The target is a CARDB domain-containing protein from Pseudomonadota, possibly a single domain of it.

Target sequence: MASGRLGTAAPPADTDTTVYTVPADTVATLNVAVVNRGDDAATVRVAVTPDAAPADADWIEYDVVIPAGGGVLERSGIVAGPGERVIVRDDAGTCTYRIHGFEGSA

Starting antibody Fv, numbered sequentially along each chain: VH: EVQLVESGGGLVQPGGSLRLSCAASGFTLSGYLMHWVRQAPGKGLEWVAYILPEYSITYYADSVKGRFTISADTSKNTAYLQMNSLRAEDTAVYYCARDLHKIGSPLSGTDAFGYWGQGTLVTVSS VL: DIQMTQSPSSLSASVGDRVTITCRASQSTSTPLAWYQQKPGKAPKLLIYSDSKLQSGVPSRFSGSRSGTDFTLTISSLQPEDFATYYCQQKYAKRYTFGQGTKVEIK

Predicted starting complex, target first:
């Protein structure tokens, strides 16, 4: 069972990116931390989904505006079950995402 | 009914300035990306700029950056395009457009221009 | 930089024909694609958004699809009112890009 850093990414613009997939027989309690490193405001999406791509109901953040110059976002207390993916995206291509938390038996 | 009505087009000399207006009705402007899109005579569509009035966020095409300023007055439900240092290649019909859905909606990721005004002609000529 | 290349640039077809217009994006992204119809002297009108969803009031003879970086607008049975220029549009990294347009002429 892992604890601490579960995944990180700095994706290009407008690219849905899986940062973390919950292992089989595992439940994760996790946080998503985001920083905008760029000179333009970014719109950020975060999904937790059992599927390869998010359905409309899987988004927990959808085009949330994060200011330029080190603007931040954090969502905590996310519980995800086996095989669920944390998928992220921003329009600017200037955000860093970190998934951290704890994995336990399902 | 969503409506967008552009005004302020006309004939202007190179190096001159012009301000376009886009009067919106049937929705509150502040929560939507508002765009200007232009079309030179006989040519295709070219995106110019957008504003998200709620956050005062703007973004510009490289061809107009530094010369054009998009703005909004939410009390008048109106967007504007201030065009300075005009060039012959800026000659076009200018359309105001709104994103199909409000930003922050589960439907907002369509990136499509759902509503358009009738356009206003800007002619830059000696 | 995303470029949208439409083909063909023009076509002639008869009423009742099946018409297909293609846009190719210069690189793969997860962004949705929209299709617009523009008649002479008029503003563009949204037909298709999110690759394949019909805008309200658009006839069901219009359809859209995606395969990789290739996007297709299909008119299943061309009508006289479909004589127009068609544009695709995509957004990438805050920039909006249109294809160069496809003029559909009635034979």
């Amino acid at each position: 069972m892992a604890s601490g850093r579960l995944g990180t990414a700095a994706p290009p613009a407008d690219t849905d990116t899986t940062v973390y997939t919950v292992p089989a027989d595992t439940v994760a309690t996790l946080n998503v931390a985001v920083v905008n490193r760029g000179d333009d405001a970014a719109t950020v999406r975060v999904a937790v989904t059992p599927d390869a791509a998010p359905a409309d109901a899987d988004w927990i953040e959808y085009d949330v505006v994060i200011p330029a110059g080190g603007g931040v976002l954090e969502r905590s207390g996310i519980v995800a079950g086996p095989g669920e993916r944390v998928i992220v995206r921003d329009d600017a291509g200037t955000c860093t995402y970190r998934i951290h938390g704890f994995e336990g038996s399902a | 009914e969503v409506q967008l009505v552009e005004s302020g087009g006309g004939l202007v000399q190179p190096g001159g300035s012009l301000r376009l207006s886009c009067a919106a009705s049937g929705f509150t402007l502040s929560g939507y990306l508002m765009h200007w899109v232009r079309q030179a005579p006989g040519k295709g569509l070219e995106w110019v700029a957008y504003i998200l009035p709620e956050y005062s966020i703007t973004y510009y095409a490289d061809s107009v950056k530094g010369r054009f300023t998009i703005s909004a007055d939410t009390s008048k439900n109106t967007a504007y395009l201030q065009m300075n240092s005009l060039r012959a290649e800026d000659t076009a019909v200018y359309y105001c457009a709104r994103d199909l859905h409000k930003i922050g909606s589960p439907l907002s990721g369509t990136d499509a221009f759902g509503y358009w005004g009738q356009g206003t002609l800007v002619t830059v000529s000696s | 930089d995303i470029q949208m290349t439409q083909s063909p640039s023009s076509l002639s077809a008869s009423v009742g024909d099946r018409v297909t217009i293609t846009c190719r994006a210069s690189q793969s992204t997860s962004t949705p694609l929209a299709w617009y119809q523009q008649k002479p002297g008029k503003a563009p009108k949204l037909l298709i958004y999110s690759d394949s969803k019909l805008q309200s009031g658009v006839p069901s003879r219009f359809s859209g699809s995606r395969s990789g970086t290739d996007f297709t607008l299909t008119i299943s049975s061309l009508q006289p009112e479909d004589f127009a220029t068609y544009y695709c549009q995509q957004k990438y990294a805050k920039r909006y890009t249109f294809g160069q347009g496809t003029k559909v002429e009635i034979k």

Every structure and binding outcome here is a computational prediction, not a measurement.

Problem: Say we engineer light S30Q into the binder. Gain, loss, or no real change in binding?

Solution: A predicted gain. Light Ser30 only grazes target Asp14, Thr15, Asp16 and Arg89, whereas glutamine packs against Thr15 and hydrogen-bonds to the Asp16 backbone. Its longer reach probably helps, although heavy Gly109 loses a backbone hydrogen bond to target Tyr62. This mutant becomes the parent sequence.

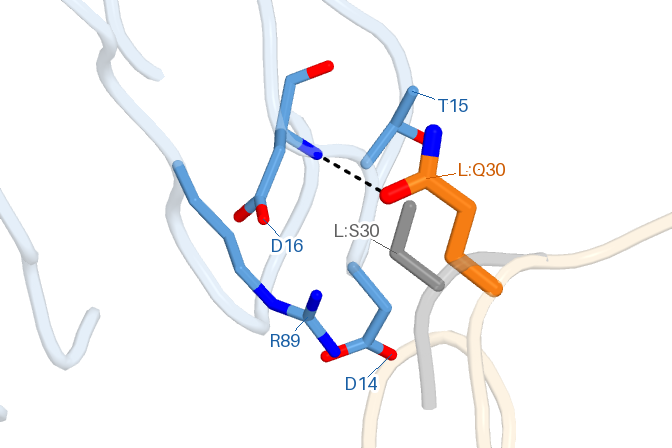
Light S30Q beside target Asp14, Thr15, Asp16 and Arg89, with the old side chain gray, the new one orange and target residues blue. Each close-up shows one of several predicted models, with close polar atoms joined by dashes; the text goes by what most predictions agree on, which may be fewer bonds.

Problem: Consider light Q30Y. Does it raise, lower, or preserve binding?

Solution: It lowers predicted binding. Tyrosine still rests on target Thr15, and its backbone hydrogen-bonds to target Arg89, but the bond to the Asp16 backbone disappears. A rigid ring seems a poor substitute for a flexible amide, so light Gln30 stays.

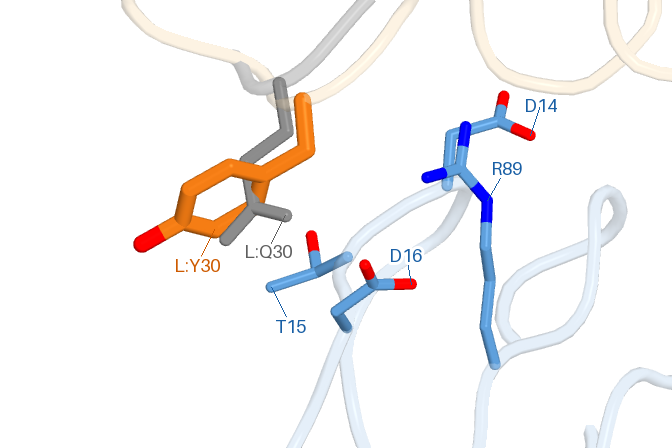
Light Q30Y with target Asp14, Thr15, Asp16 and Arg89.

Problem: Before I order heavy H101D with light K94N, tell me: do they hurt binding?

Solution: Yes, predicted binding suffers badly. In the parent sequence, heavy His101 hydrogen-bonds to target Asp63, and light Lys94 forms a salt bridge with target Asp91. The mutant cannot be placed reliably on the target, so its contacts are unknown and neither change can be singled out. Both are dropped.

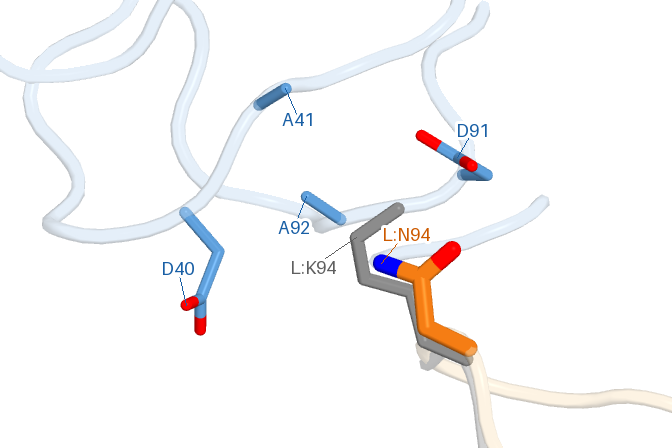
Light K94N with target Asp40, Ala41, Asp91 and Ala92.

Problem: Say we introduce light T31Q. Gain, loss, or no real change?

Solution: A gain, as modelled. Glutamine keeps threonine's packing on target Asp14 and adds a hydrogen bond to target Arg89, while light Gln30 now also packs against target Asp16. These additions apparently outweigh a lost salt bridge between light Lys91 and target Asp14. The change joins the parent sequence.

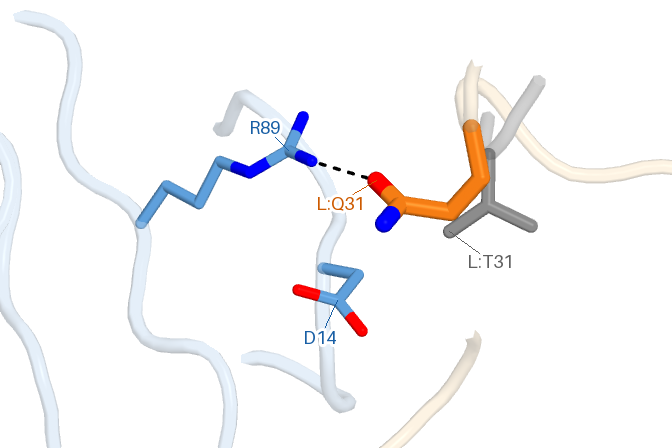
Light T31Q with target Asp14 and Arg89.

Problem: Consider heavy I103F with heavy P106V. Do they raise, lower, or preserve binding?

Solution: They raise predicted binding. In CDR-H3, Ile103 hardly reaches target Thr43 and Asp63, but phenylalanine lies against both and against Val65. Heavy Val106 only brushes target Tyr62, losing the backbone hydrogen bond that proline made. The broad ring covering the target's strands is a plausible explanation, though neither change is tested alone. Both are carried forward.

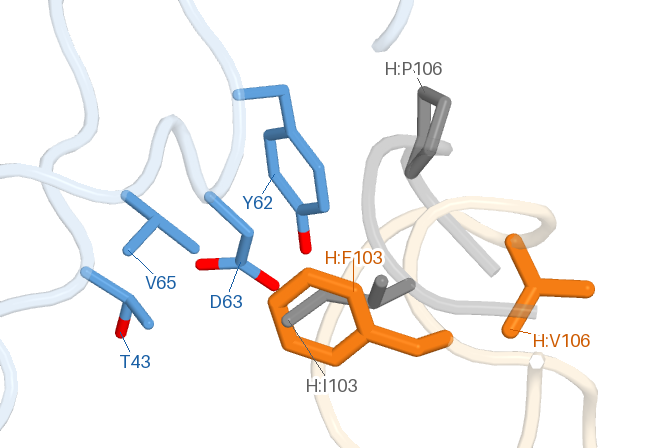
Heavy I103F and P106V with target Thr43, Tyr62, Asp63 and Val65.

Problem: Before I order light K94N alone, does it hurt binding?

Solution: Yes, the predicted loss is large. Light Lys94, in CDR-L3, packs against target Asp40, Asp91 and Ala92, hydrogen-bonds to the Ala41 backbone and pairs its charge with Asp91. Short, neutral asparagine retains only the packing on Asp91. This change could by itself explain the earlier loss alongside heavy H101D, and lysine stays.

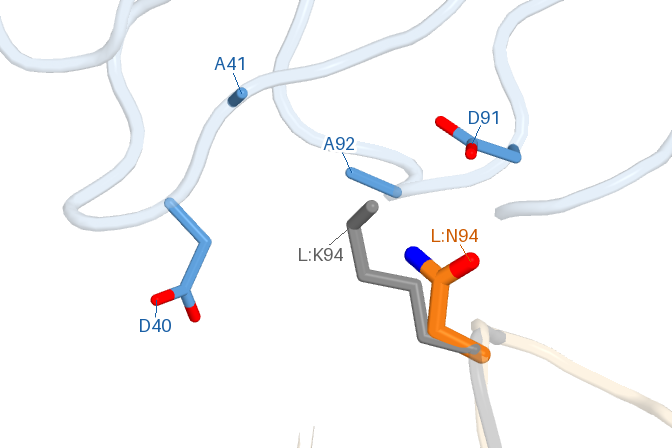
Light K94N with target Asp40, Ala41, Asp91 and Ala92.

Problem: Say we put in light K94Q. Gain, loss, or no real change?

Solution: A predicted loss, though smaller than with asparagine. Glutamine reaches far enough to hydrogen-bond to target Asp91 and the Ala41 backbone, and it packs on Asp91 and Ala92. It gives up the salt bridge and the Asp40 contact, suggesting that length recovers only part of lysine's contribution. The parent sequence stands.

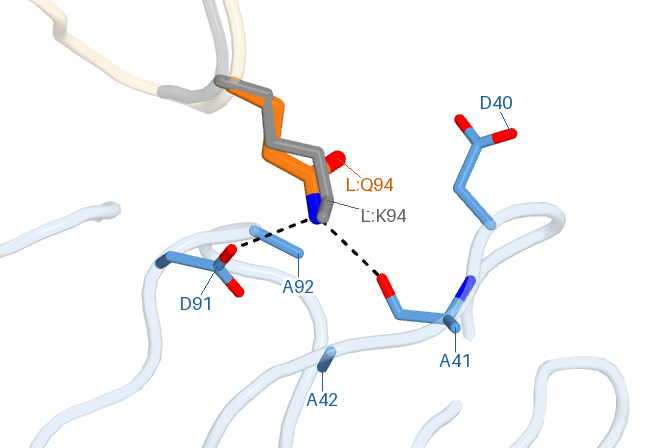
Light K94Q with target Asp40, Ala41, Asp91 and Ala92.

Problem: Consider light K94R. Does it raise, lower, or preserve binding?

Solution: It sharply lowers predicted binding. Arginine keeps lysine's packing partners and the bond to the target Ala41 backbone, but its salt bridge goes to target Asp40 instead of Asp91. Where the charge sits may be crucial, although the contacts do not fully explain so large a drop. Lysine is retained.

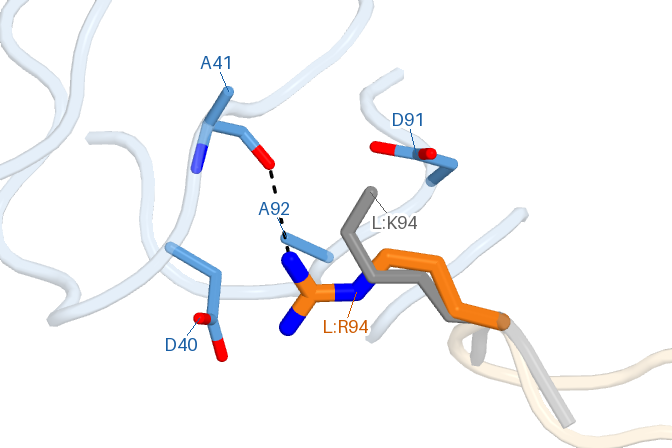
Light K94R with target Asp40, Ala41, Asp91 and Ala92.

Problem: Before I order light Q30S with light Q31T, restoring both starting residues, do they hurt binding?

Solution: Yes, modelled binding suffers. Both glutamines hydrogen-bond to target Arg89 in the parent sequence, and Gln30 also engages target Thr15 and Asp16. Serine makes only glancing contacts, while threonine keeps just the Asp14 packing. This agrees with the earlier single changes, and both glutamines remain.

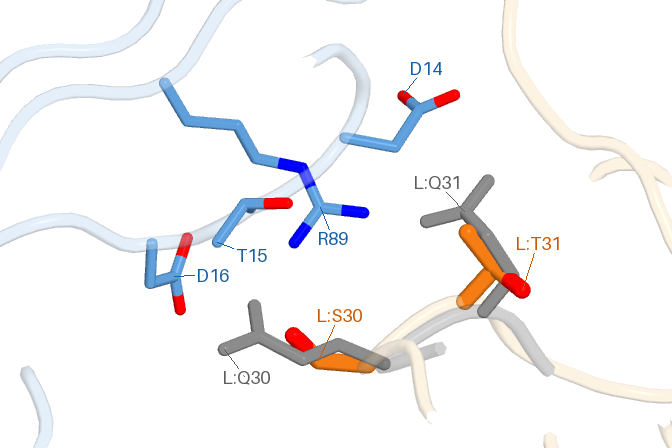
Light Q30S and Q31T with target Asp14, Thr15, Asp16 and Arg89.

Problem: Say we combine heavy S108T and light A93S. Gain, loss, or no real change?

Solution: A computed loss. Heavy Ser108 has no consistent target contact in this parent sequence, and threonine merely skims target Tyr62. Light residue 93 hydrogen-bonds to target Asp14 through its backbone whether it is alanine or serine. The contacts leave the loss unexplained, and neither change is kept.

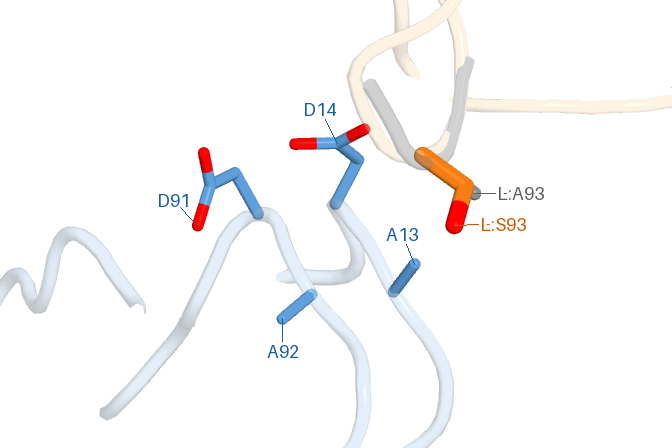
Light A93S with target Ala13, Asp14, Asp91 and Ala92.

Problem: Consider light Y92V. Does it raise, lower, or preserve binding?

Solution: It lowers predicted binding. Tyrosine lies against target Ala13 and Asp14, while the smaller valine scarcely meets Asp14. Light Gln30 also loses its packing on target Thr15, so the ring may both cover this target loop and support nearby contacts. Tyrosine stays.

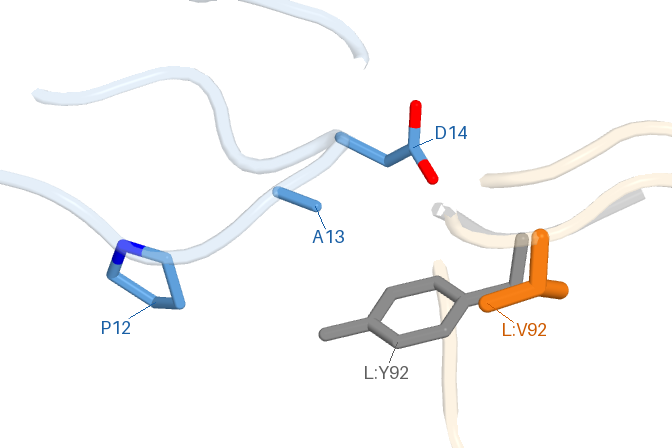
Light Y92V with target Pro12, Ala13 and Asp14.

Problem: Before I order heavy I57V with heavy G104R, do they hurt binding?

Solution: No, they are predicted to help. In CDR-H2, valine keeps isoleucine's contact with target Ala41 but loses Val65. Where heavy Gly104 made no lasting contact, arginine hydrogen-bonds to the target Tyr62 backbone and packs on Asp63. A long, positive side chain plausibly suits this acidic spot, but the gain belongs to the pair. Both enter the parent sequence.

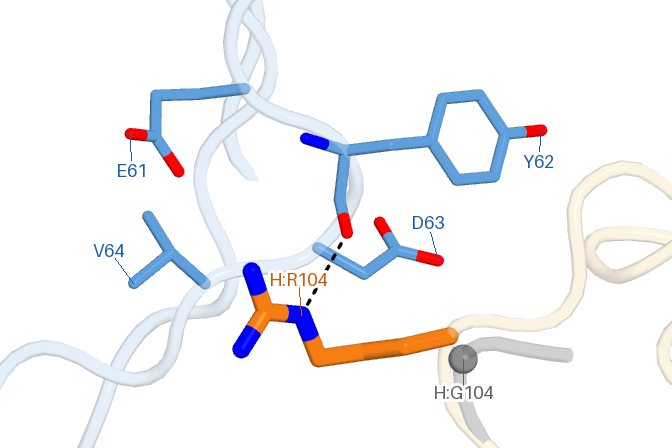
Heavy G104R with target Glu61, Tyr62, Asp63 and Val64.

Problem: Say we make heavy Y55L and heavy S108F together. Gain, loss, or no real change?

Solution: A large predicted loss. Leucine packs on target Val65, as tyrosine does. Heavy Ser108 now has a backbone hydrogen bond to target Tyr62, whereas phenylalanine finds no stable contact. Its bulk may disturb the loop, but the leucine could also be responsible. Both changes are discarded.

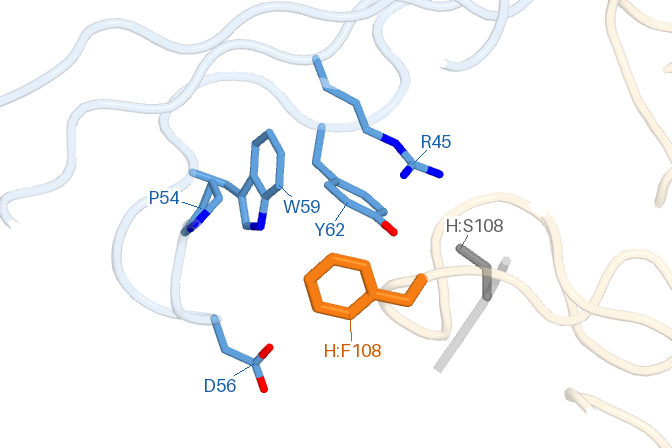
Heavy S108F, with the old binder overlaid on the new pose, and target Arg45, Trp59 and Tyr62.

Problem: Consider light Q30Y in the current parent sequence. Does it raise, lower, or preserve binding?

Solution: It greatly lowers predicted binding. Glutamine packs on target Thr15 and Asp16 and hydrogen-bonds to Arg89 and the Asp16 backbone, while tyrosine holds no dependable contact. The drop exceeds the earlier one, perhaps because there is now more to lose. Glutamine remains.

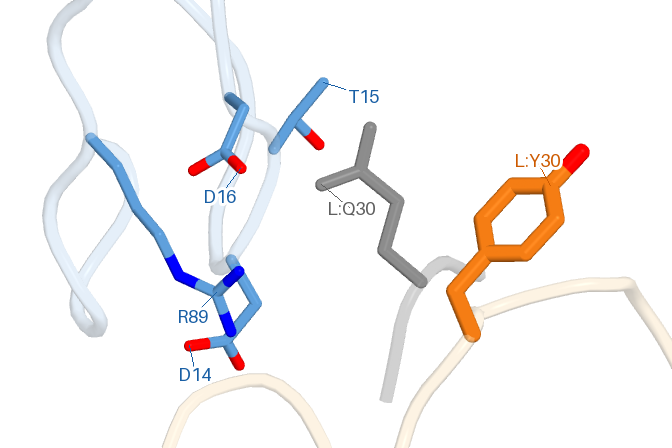
Light Q30Y with target Asp14, Thr15, Asp16 and Arg89.

Problem: Before I order heavy R104G with light Q30D, do they hurt binding?

Solution: Yes, binding is expected to suffer. Glycine gives up arginine's contacts with target Tyr62 and Asp63. Light Asp30 trades glutamine's contacts for a salt bridge to target Arg89, but sits near the like charge of target Asp16. Light Tyr92 also loses its contact with target Ala13. Either change could contribute, and the parent sequence is kept.

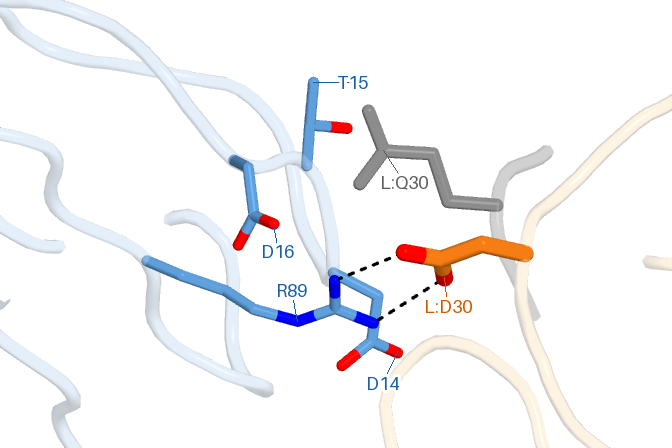
Light Q30D with target Asp14, Thr15, Asp16 and Arg89.

The best design carries light S30Q and T31Q with heavy I57V, I103F, G104R and P106V. Its interface is confidently modelled, and its predicted binding is far better than that of the starting antibody.

Final sequence: VH: EVQLVESGGGLVQPGGSLRLSCAASGFTLSGYLMHWVRQAPGKGLEWVAYILPEYSVTYYADSVKGRFTISADTSKNTAYLQMNSLRAEDTAVYYCARDLHKFRSVLSGTDAFGYWGQGTLVTVSS VL: DIQMTQSPSSLSASVGDRVTITCRASQSTQQPLAWYQQKPGKAPKLLIYSDSKLQSGVPSRFSGSRSGTDFTLTISSLQPEDFATYYCQQKYAKRYTFGQGTKVEIK

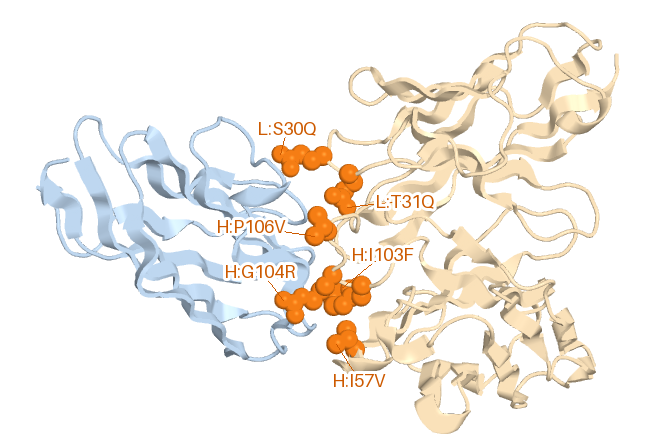
The final complex, with the target pale blue, the binder pale orange and side chains that differ from the start as orange spheres.

On the light chain, the predictions favor lysine at 94, reaching target Asp91 and the Ala41 backbone. They also favor long, neutral amides at 30 and 31 for target Asp14 to Asp16 and Arg89, and tyrosine at 92 over target Ala13 and Asp14. Light Ala93 contributes through its backbone.

On the heavy chain, they favor an aromatic ring at 103 across target Thr43, Asp63 and Val65, and arginine at 104 beside target Tyr62 and Asp63, though each is supported only by paired changes. Heavy Tyr55, Val57 and Tyr59 pack on target Val65, Ala41 and Asp40 respectively, and the heavy Ser108 backbone bonds to target Tyr62.

The predictions argue against replacing light Lys94, even with arginine, shrinking light Tyr92, or putting tyrosine or serine at light 30. With less certainty, they also discourage an acid at light 30 and larger side chains at heavy 108.